An antibody against a DUF3173 domain-containing protein, one mutant at a time

The surface this antibody covers is rich in positive charge. Arg2, Lys3, Lys8, Arg11, Lys43 and Arg45 of the target all lie within it, and beside them runs the stretch from Asn74 to Val80, which offers exposed backbone and the ring of Tyr78. The target is a DUF3173 domain-containing protein from Bacillales. All structures and binding effects described here are computed predictions; none has been measured.

In the starting design, the light chain sets acids against the basic residues and lays its third loop along Trp92 to Phe96 against the Asn74–Val80 stretch. The heavy chain reaches in mainly with its own third loop. Residues are numbered sequentially along each chain.

Target: MRKITVEKTARILNDFNISFTEGAVKSLVQRQLLKTVPLEYEKRRNSKYNFAIPIKTLGDFLRDKGFTDDEIKNALPYGVEI
Starting design: VH: EVQLVESGGGLVQPGGSLRLSCAASGFTFSDYYMHWVRQAPGKGLEWLGEIEVGDGDTDYADSVKGRFTISADTSKNTAYLQMNSLRAEDTAVYYCARALDDEMSQALDYWGQGTLVTVSS VL: DIQMTQSPSSLSASVGDRVTITCRASQDIFDDLAWYQQKPGKAPKLLIETASSLESGVPSRFSGSGSGTDFTLTISSLQPEDFATYYCQQDWHYPFTFGQGTKVEIK

Backbone model:
Amino acid sequence: MRKITVEKTARILNDFNISFTEGAVKSLVQRQLLKTVPLEYEKRRNSKYNFAIPIKTLGDFLRDKGFTDDEIKNALPYGVEI
Amino acid sequence: EVQLVESGGGLVQPGGSLRLSCAASGFTFSDYYMHWVRQAPGKGLEWLGEIEVGDGDTDYADSVKGRFTISADTSKNTAYLQMNSLRAEDTAVYYCARALDDEMSQALDYWGQGTLVTVSS
Amino acid sequence: DIQMTQSPSSLSASVGDRVTITCRASQDIFDDLAWYQQKPGKAPKLLIETASSLESGVPSRFSGSGSGTDFTLTISSLQPEDFATYYCQQDWHYPFTFGQGTKVEIK
Repeated sequence: MRKITVEKTARILNDFNISFTEGAVKSLVQRQLLKTVPLEYEKRRNSKYNFAIPIKTLGDFLRDKGFTDDEIKNALPYGVEI
Repeated sequence: EVQLVESGGGLVQPGGSLRLSCAASGFTFSDYYMHWVRQAPGKGLEWLGEIEVGDGDTDYADSVKGRFTISADTSKNTAYLQMNSLRAEDTAVYYCARALDDEMSQALDYWGQGTLVTVSS
Repeated sequence: DIQMTQSPSSLSASVGDRVTITCRASQDIFDDLAWYQQKPGKAPKLLIETASSLESGVPSRFSGSGSGTDFTLTISSLQPEDFATYYCQQDWHYPFTFGQGTKVEIK
């Protein structure tokens, strides 16, 4: 299952006008509104964080905000129904 | 060491079928995506499709959807490309490639040597 | 489908030249862009993933930049072994399309 960085999640949520910063994404994680998985040190690449957001988790979050399945799949990796 | 070895290419008539194999070694096969990419003689690269080995999910390019099927056998560490209803424009070298860590990207970090499929009457 | 357009289609250059190849996506692909090198008769080799992340073992003269729709591969000082065809590929949405390729030839 593909997951996405905090950095990319922030940009996606900005496109939906939900939040605008990486700090806002971290706040959603701390409040348990976005679940995360560990991101191994060797696999962080360009990310500053040791965790990532699964695409299903972000999809469910956007659906709970009232976005359509088409809007969600177009905004996430792969471009498929989740 | 990571290795990918394609086999099963050859000469086939239009309308025929062929099954390509991609034998994988040196990594945990079920943790990866396997992709198929082809290159017609003198032409560029064309992505054909992929399989998430661990759960069997697939996706295909429109040019081959309905004619080609990707599968994987984890007991043999092998991915397959079943090609049906072959056409002259399917003539190409066929590569299998492994997706670079499916967590962050689908970049193709290891490729096989390729196997040639010639579709000719 | 996301179309990837490379520019130029070919170029001639001398050893030591700085070479720049561009890749433009038909829509926003974030940083989901990889660069490959292919020499005649060989499989492609991954150089760069996620627009700017250099693969292990790839010489530091290769670099990638860009995000959104416009991306660049740069070779800071061309070497004899760098004469090849270069491809970009987006991995944002299925199908994961390639650019048409850029052939780098010896001048």

1. Does heavy Asp101→Pro + heavy Glu103→Asn + light His93→Gly raise binding? Asp101 and Glu103 sit in the heavy chain's third loop, where Asp101 lies against target Lys43 and Glu103 forms a salt bridge and a backbone pairing with Lys3. Light His93 hydrogen-bonds through its side chain to the backbone of Asn74 and Leu76. It doesn't; predicted binding falls by a wide margin. The model finds no placement it trusts, so the new contacts can't be read. Losing the charge of Glu103 and the ring of His93 may both matter, but the three swaps came together.

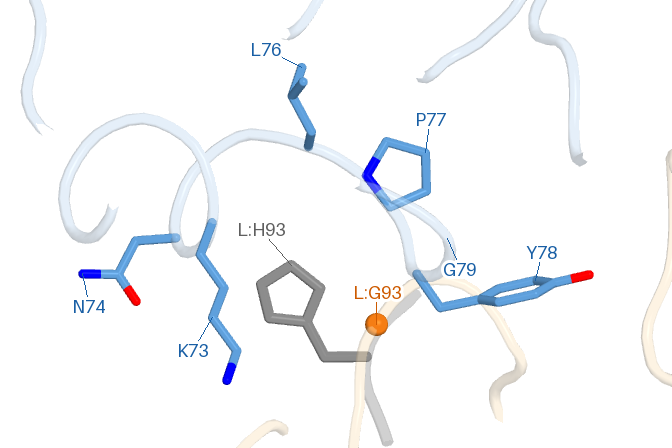
Light His93→Gly, with the old side chain in gray, the new one in orange, and target residues including Asn74, Leu76, Pro77 and Tyr78 in blue. The close-ups each come from a single predicted structure, whose polar contacts are dashed; the text follows the consensus of the predictions, so the two can differ.

2. Would heavy Glu103→Asn + heavy Met104→Leu + light His93→Gly hurt how this binder sticks to the target? Met104, next to Glu103, packs against Lys3, Thr5 and Leu39 and makes a backbone hydrogen bond to Arg2. Yes, it's predicted to hurt, and badly. Asn103 still rests on Lys3 but has no charge for a salt bridge. Leu104 keeps its greasy contacts and adds Ile4, yet the bond to Arg2 is gone. Gly93 only grazes Tyr78, and its neighbors Trp92 and Tyr94 lose contacts too, perhaps because so little side chain remains between them.

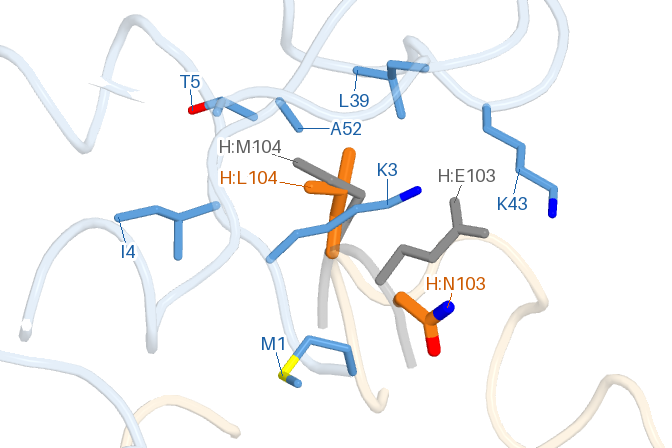
Heavy Met104→Leu and heavy Glu103→Asn, near target residues Lys3, Ile4, Thr5 and Leu39.

3. I'd be much obliged if you could tell me whether heavy Asp101→Tyr + light Ser53→Tyr + light Phe96→Tyr improves affinity. Light Ser53, in the second loop, hydrogen-bonds to Asn46, while light Phe96 packs on Tyr78. No, predicted affinity drops steeply. Tyr53 actually gains contact with Arg45 and keeps Asn46, and Tyr96 still packs on Tyr78. Tyr101, however, hardly meets Lys43, and light Trp92 loses its packing on Ala75 and Leu76. New contacts at one edge seemingly don't repay losses at the other.

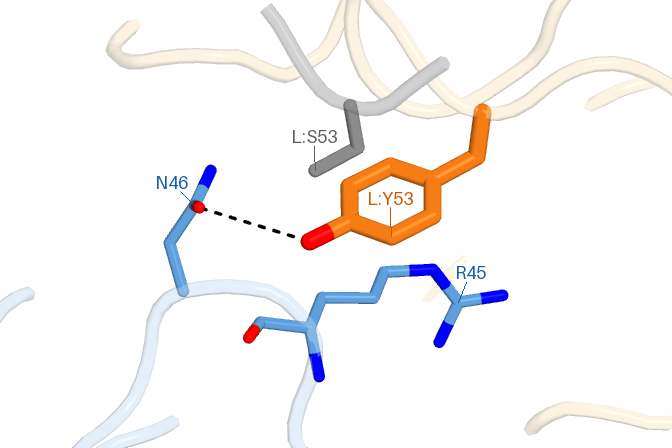
Light Ser53→Tyr beside target residues Arg45 and Asn46.

4. Does the heavy Tyr33→Phe + light Thr50→His + light Phe96→Tyr mutant gain or lose affinity compared with the best design so far? Heavy Tyr33, in the first loop, lightly touches Arg2 and Tyr78, and light Thr50 does the same to Asn46. It loses affinity, by a large predicted margin. Phe33 and His50 each pack more firmly, on Tyr78 and Asn46. Tyr96 trades its packing on Tyr78 for a hydrogen bond to Arg2, a polar contact that may not make up for the lost ring-on-ring one.

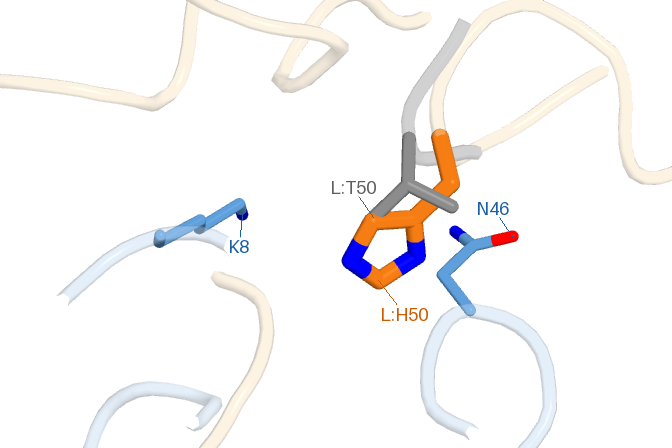
Light Thr50→His, with target residues Lys8 and Asn46.

5. I'd welcome your opinion on whether heavy Asp101→Leu + light Asp28→Gln + light Phe96→Tyr pushes affinity up or down. Light Asp28, in the first loop, holds a salt bridge with Arg11, though target Asp15, of like charge, is close by. Down, and far down, by prediction. There is no dependable pose to inspect. Two of the swaps remove a negative charge facing a basic patch, which plausibly contributes.

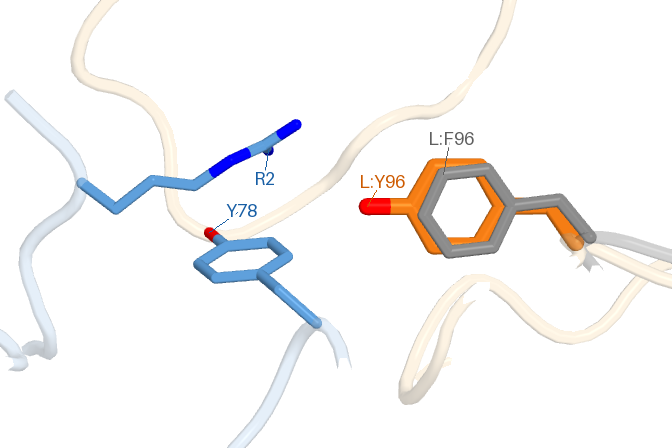
Light Phe96→Tyr, with target residues Arg2 and Tyr78.

6. How would heavy Glu103→Asp + light Phe30→Trp + light Asp91→Glu change the interaction? Light Phe30 packs on Lys8, Arg11 and Ile12, and light Asp91 makes a backbone hydrogen bond to Arg2. The model expects it to weaken considerably. Asp103 keeps its salt bridge with Lys3, and other heavy-chain acids pick up Arg2 and Lys43. On the light chain, Trp30 gives up Lys8, Glu91 loses its bond to Arg2, and Asp28 and Asp31 lose their salt bridges. The bulkier Trp30 may be crowding that side.

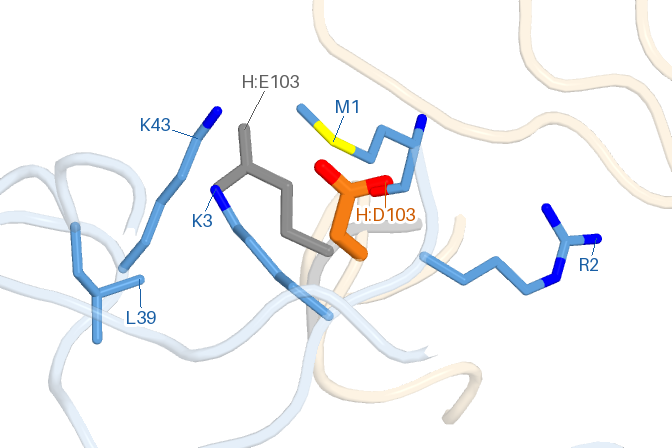
Heavy Glu103→Asp, near target residues Arg2, Lys3, Leu39 and Lys43.

7. Does heavy Glu52→Arg + heavy Asp59→Asn + light Asp28→Glu raise binding? Neither heavy residue, both in or near the second loop, does much here: Glu52 has no steady contact and Asp59 just reaches Val80. It doesn't; predicted binding goes down. Glu28 retains the salt bridge with Arg11, and heavy Asp102 even gains one with Arg45. Arg52 merely skims Met1. The contacts don't clearly explain the drop, though adding positive charge near a basic surface is a reasonable suspect.

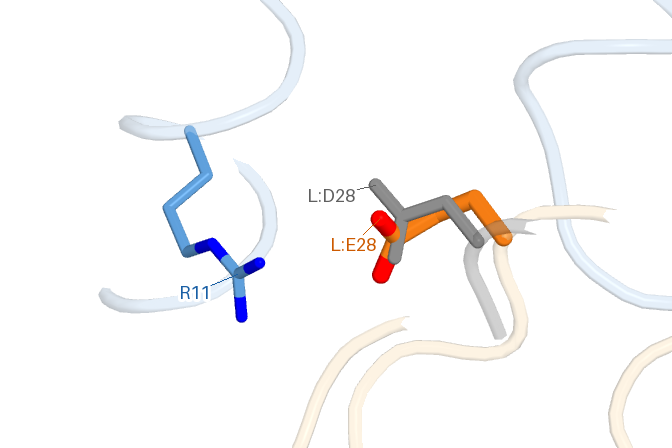
Light Asp28→Glu facing target residue Arg11.

8. Would heavy Tyr33→Ala + light Ser52→Tyr + light Tyr94→Glu hurt how this binder sticks? Light Tyr94 pairs with Tyr78 backbone to backbone and packs on Tyr78 and Val80; light Ser52 is just in reach of Asn46. Yes, a large loss is predicted. The whole pose shifts. Tyr52 packs on Asn46, but Ala33 touches nothing steadily and Glu94 has only a faint contact with Tyr78. Glu has no ring to lay against these residues, a likely part of the problem.

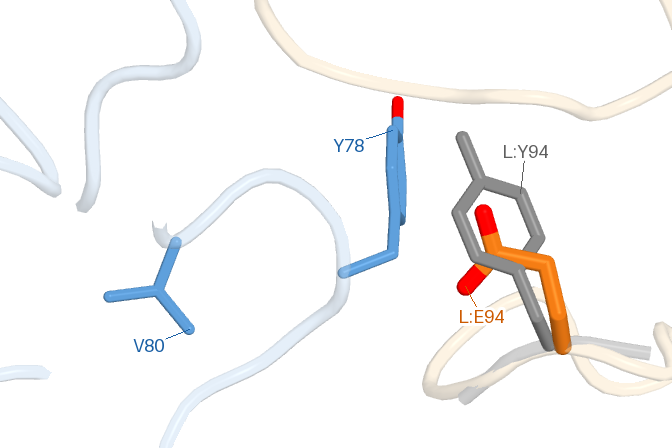
Light Tyr94→Glu beside target residues Tyr78 and Val80.

9. Could heavy Glu103→Ile + light Thr50→Ile + light Ser52→Thr improve affinity? Glu103 still has its salt bridge and backbone pairing with Lys3 in the best design so far. No, predicted affinity drops. Ile103 finds greasy company in Ile4, Thr5 and Leu39, and Ile50 packs on Asn46. Heavy Glu50 and Asp57 also gain salt bridges with Arg2. Against that, the Glu103 salt bridge disappears, as does the one between light Asp28 and Arg11. An uncharged side chain can't answer Lys3 in the same way.

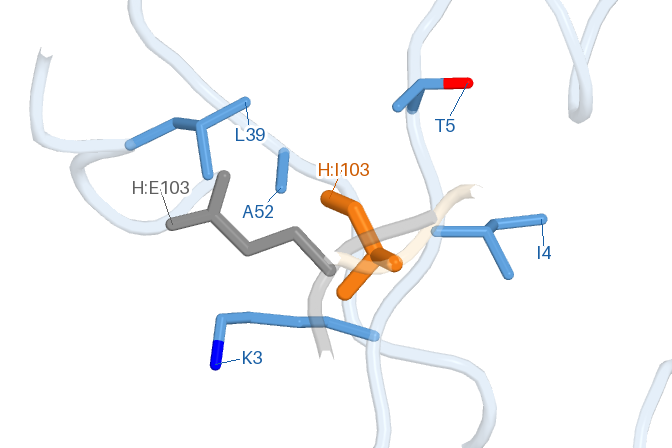
Heavy Glu103→Ile, with the old binder laid onto the new pose, near target residues Lys3, Ile4, Thr5 and Leu39.

10. Does the heavy Tyr33→His + light Asp28→Ser + light Phe96→Val mutant gain or lose affinity? The residues being replaced offer a light touch on Arg2 and Tyr78, a salt bridge with Arg11, and packing on Tyr78, respectively. It loses affinity, the model predicts. None of the three replacements keeps a steady contact, and light His93 also lets go of Tyr78 and Gly79. Ser28 has no charge for Arg11, and Val96 has no aromatic ring for Tyr78.

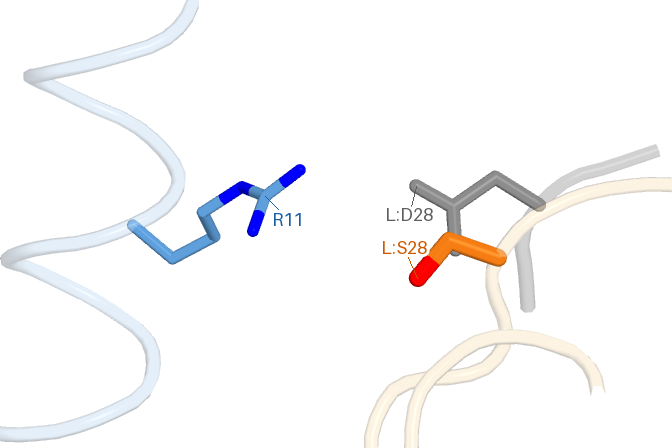
Light Asp28→Ser facing target residue Arg11.

11. Up or down: where does heavy Tyr33→Phe + light Asp91→Ser + light Phe96→His push affinity? Asp91 contributes its backbone bond to Arg2, Phe96 its packing on Tyr78, and Tyr33 only slight contact. Down, with a large predicted loss. The pose is too uncertain to assign new contacts, so the structure gives no firm reason.

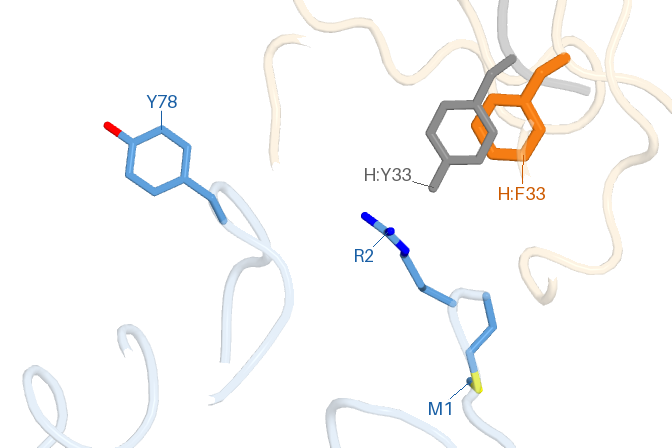
Heavy Tyr33→Phe, with target residues Met1, Arg2 and Tyr78.

12. How would light Thr50→Val + light Ser53→Ala + light Tyr94→Leu change the interaction? Thr50 and Ser53 both sit by Asn46, with Ser53 hydrogen-bonding to it. It would weaken it, according to the prediction. Val50 and Ala53 make no steady contact; Ala53 cannot form a side-chain hydrogen bond. Leu94 keeps the backbone pairing and some packing on Tyr78 but loses Val80.

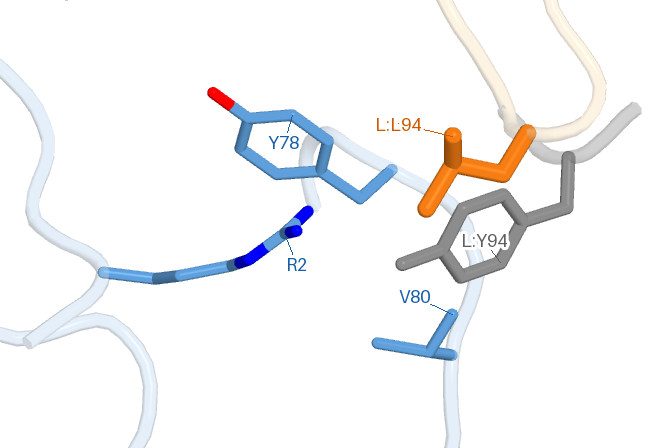
Light Tyr94→Leu, near target residues Arg2, Tyr78 and Val80.

13. Does heavy Tyr33→Arg + heavy Asp102→Thr + light Tyr94→Thr raise binding? Heavy Asp102, in the third loop, makes only passing contact with Arg2 and Tyr78. It doesn't; the prediction is lower binding. Arg33 packs on Tyr78, while Thr102 touches nothing steadily. Thr94 still meets Tyr78 but loses the backbone pairing and Val80, probably in part because it is much smaller than Tyr.

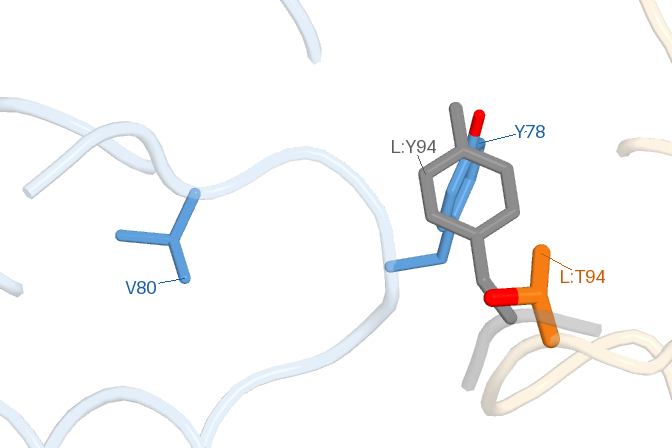
Light Tyr94→Thr beside target residues Tyr78 and Val80.

14. Would heavy Leu100→Glu + heavy Glu103→Asp + heavy Gln106→Glu hurt how this binder sticks? Leu100 barely meets Arg45, Glu103 holds Lys3, and Gln106 hydrogen-bonds to and packs on Tyr78. No, it should help, by prediction. Glu100 forms a salt bridge with Lys43, Asp103 turns to Arg45, and Glu106 reaches Arg2 while still packing on Tyr78. Heavy Tyr33 and Glu50 also engage Arg2. Extra negative charge against a basic patch is the likely reason, though the swaps can't be ranked. All three are carried forward.

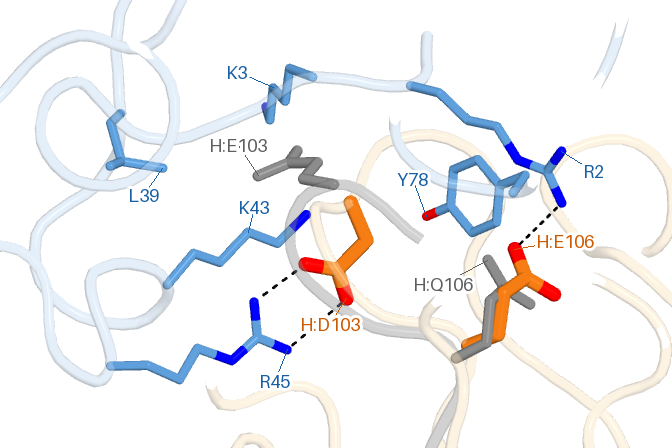
Heavy Glu103→Asp and heavy Gln106→Glu, near target residues Arg2, Lys3, Lys43, Arg45 and Tyr78.

15. Is affinity improved by light Phe30→Tyr + light Trp92→Phe + light Phe96→Leu? Phe30 now packs on Lys8 and Arg11, and Trp92 covers Ala75, Leu76 and Pro77 while pairing with Tyr78 through its backbone. No, predicted affinity drops sharply. Phe92 keeps the pairing but no longer covers Ala75, and Leu96 loses Tyr78. Tyr30 gains a hydrogen bond to Asp15 but leaves Lys8. Smaller side chains in the third loop probably cover less of the target.

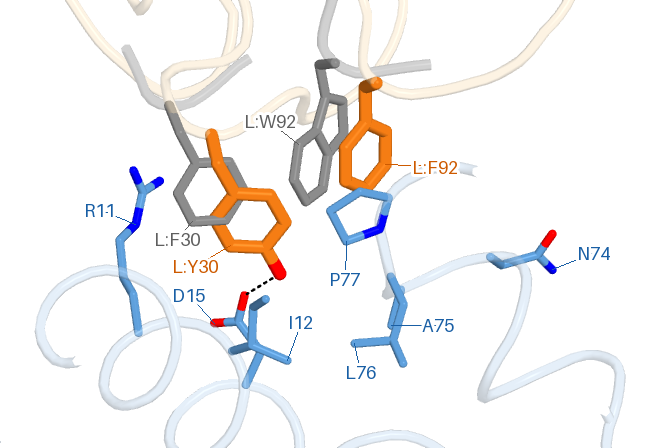
Light Trp92→Phe and light Phe30→Tyr, near target residues Arg11, Ile12, Asp15, Ala75, Leu76 and Pro77.

16. Does the heavy Asp102→Ser + heavy Asp103→Glu + heavy Met104→Ile mutant gain or lose affinity against the best design so far? There, Asp102 has a salt bridge with Lys3, Asp103 has one with Arg45, and Met104 packs on Lys3, Ile4, Thr5 and Leu39. It gains affinity, by prediction. Glu103 now bridges both Lys43 and Arg45 and pairs with Lys3 through its backbone. Ser102 makes backbone bonds to Met1 and Lys3, and Ile104 packs on Lys3, Thr5, Leu39 and Arg45. The longer acid at 103 may help it serve two basic residues, but credit is shared. These swaps, too, are carried forward.

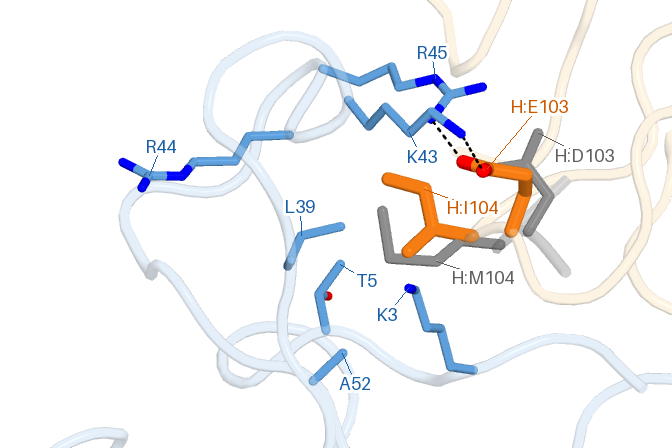
Heavy Met104→Ile and heavy Asp103→Glu, near target residues Lys3, Thr5, Leu39, Lys43 and Arg45.

17. What about light Asp28→Leu + light Asp91→Glu + light Trp92→Leu: up or down? Asp28 holds Arg11, Asp91 bonds to Arg2 through its backbone, and Trp92 covers Ala75 to Pro77. Down, by a large predicted margin. No trustworthy pose emerges. Leu28 cannot pair with Arg11 and Leu92 lacks the broad ring of Trp, so both are plausible contributors.

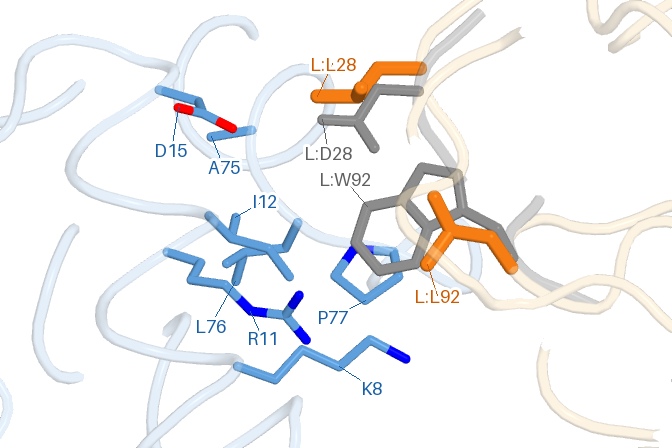
Light Trp92→Leu and light Asp28→Leu, near target residues Arg11, Ile12, Ala75, Leu76 and Pro77.

The overall best is therefore the mutant from paragraph 16, predicted to bind far better than the start. Its net changes are heavy Leu100→Glu, Asp102→Ser, Met104→Ile and Gln106→Glu; position 103 has returned to Glu.

Final design: VH: EVQLVESGGGLVQPGGSLRLSCAASGFTFSDYYMHWVRQAPGKGLEWLGEIEVGDGDTDYADSVKGRFTISADTSKNTAYLQMNSLRAEDTAVYYCARAEDSEISEALDYWGQGTLVTVSS VL: DIQMTQSPSSLSASVGDRVTITCRASQDIFDDLAWYQQKPGKAPKLLIETASSLESGVPSRFSGSGSGTDFTLTISSLQPEDFATYYCQQDWHYPFTFGQGTKVEIK

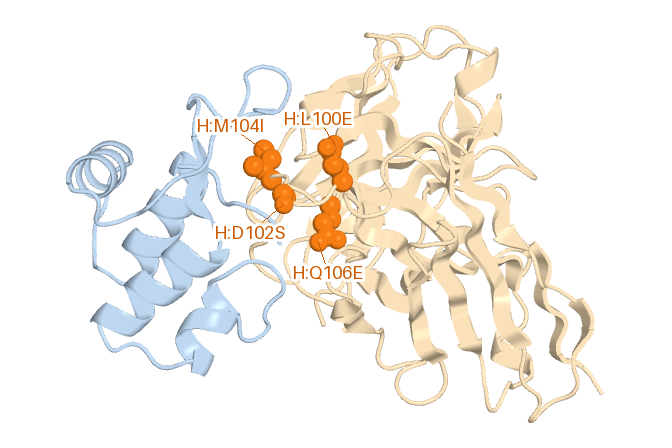
The whole final complex, with the target in pale blue, the binder in pale orange, and the side chains that differ from the start as orange spheres.

What does this target want from a binder? Above all, the predictions favor negative charge facing its basic patch. In the heavy chain's third loop, that means Glu at 100, 103 and 106, near Lys43, Arg45 and Tyr78. Asn and Ile at 103 appear only in losing mutants, while Asp there has mixed company. Position 104 suits a greasy side chain, with Ile in the best design, and Ser at 102 is well tolerated there. In the light chain, Asp28, Asp31, Asp32 and Glu49 answer Arg2, Lys8, Arg11 and Arg45.

Along Asn74 to Val80, the light chain's third loop favors what it began with: Trp92 for broad packing, His93 for side-chain bonds to the target's backbone, and Tyr94 and Phe96 as aromatic partners for Tyr78. Every replacement tried at these positions sits in a losing mutant, even Tyr at 96.

Best avoided, then, are trimming that aromatic strip, neutralizing the acids that hold salt bridges, and adding positive charge near the basic patch. These lessons carry some doubt, since swaps always came in threes and none was tested alone.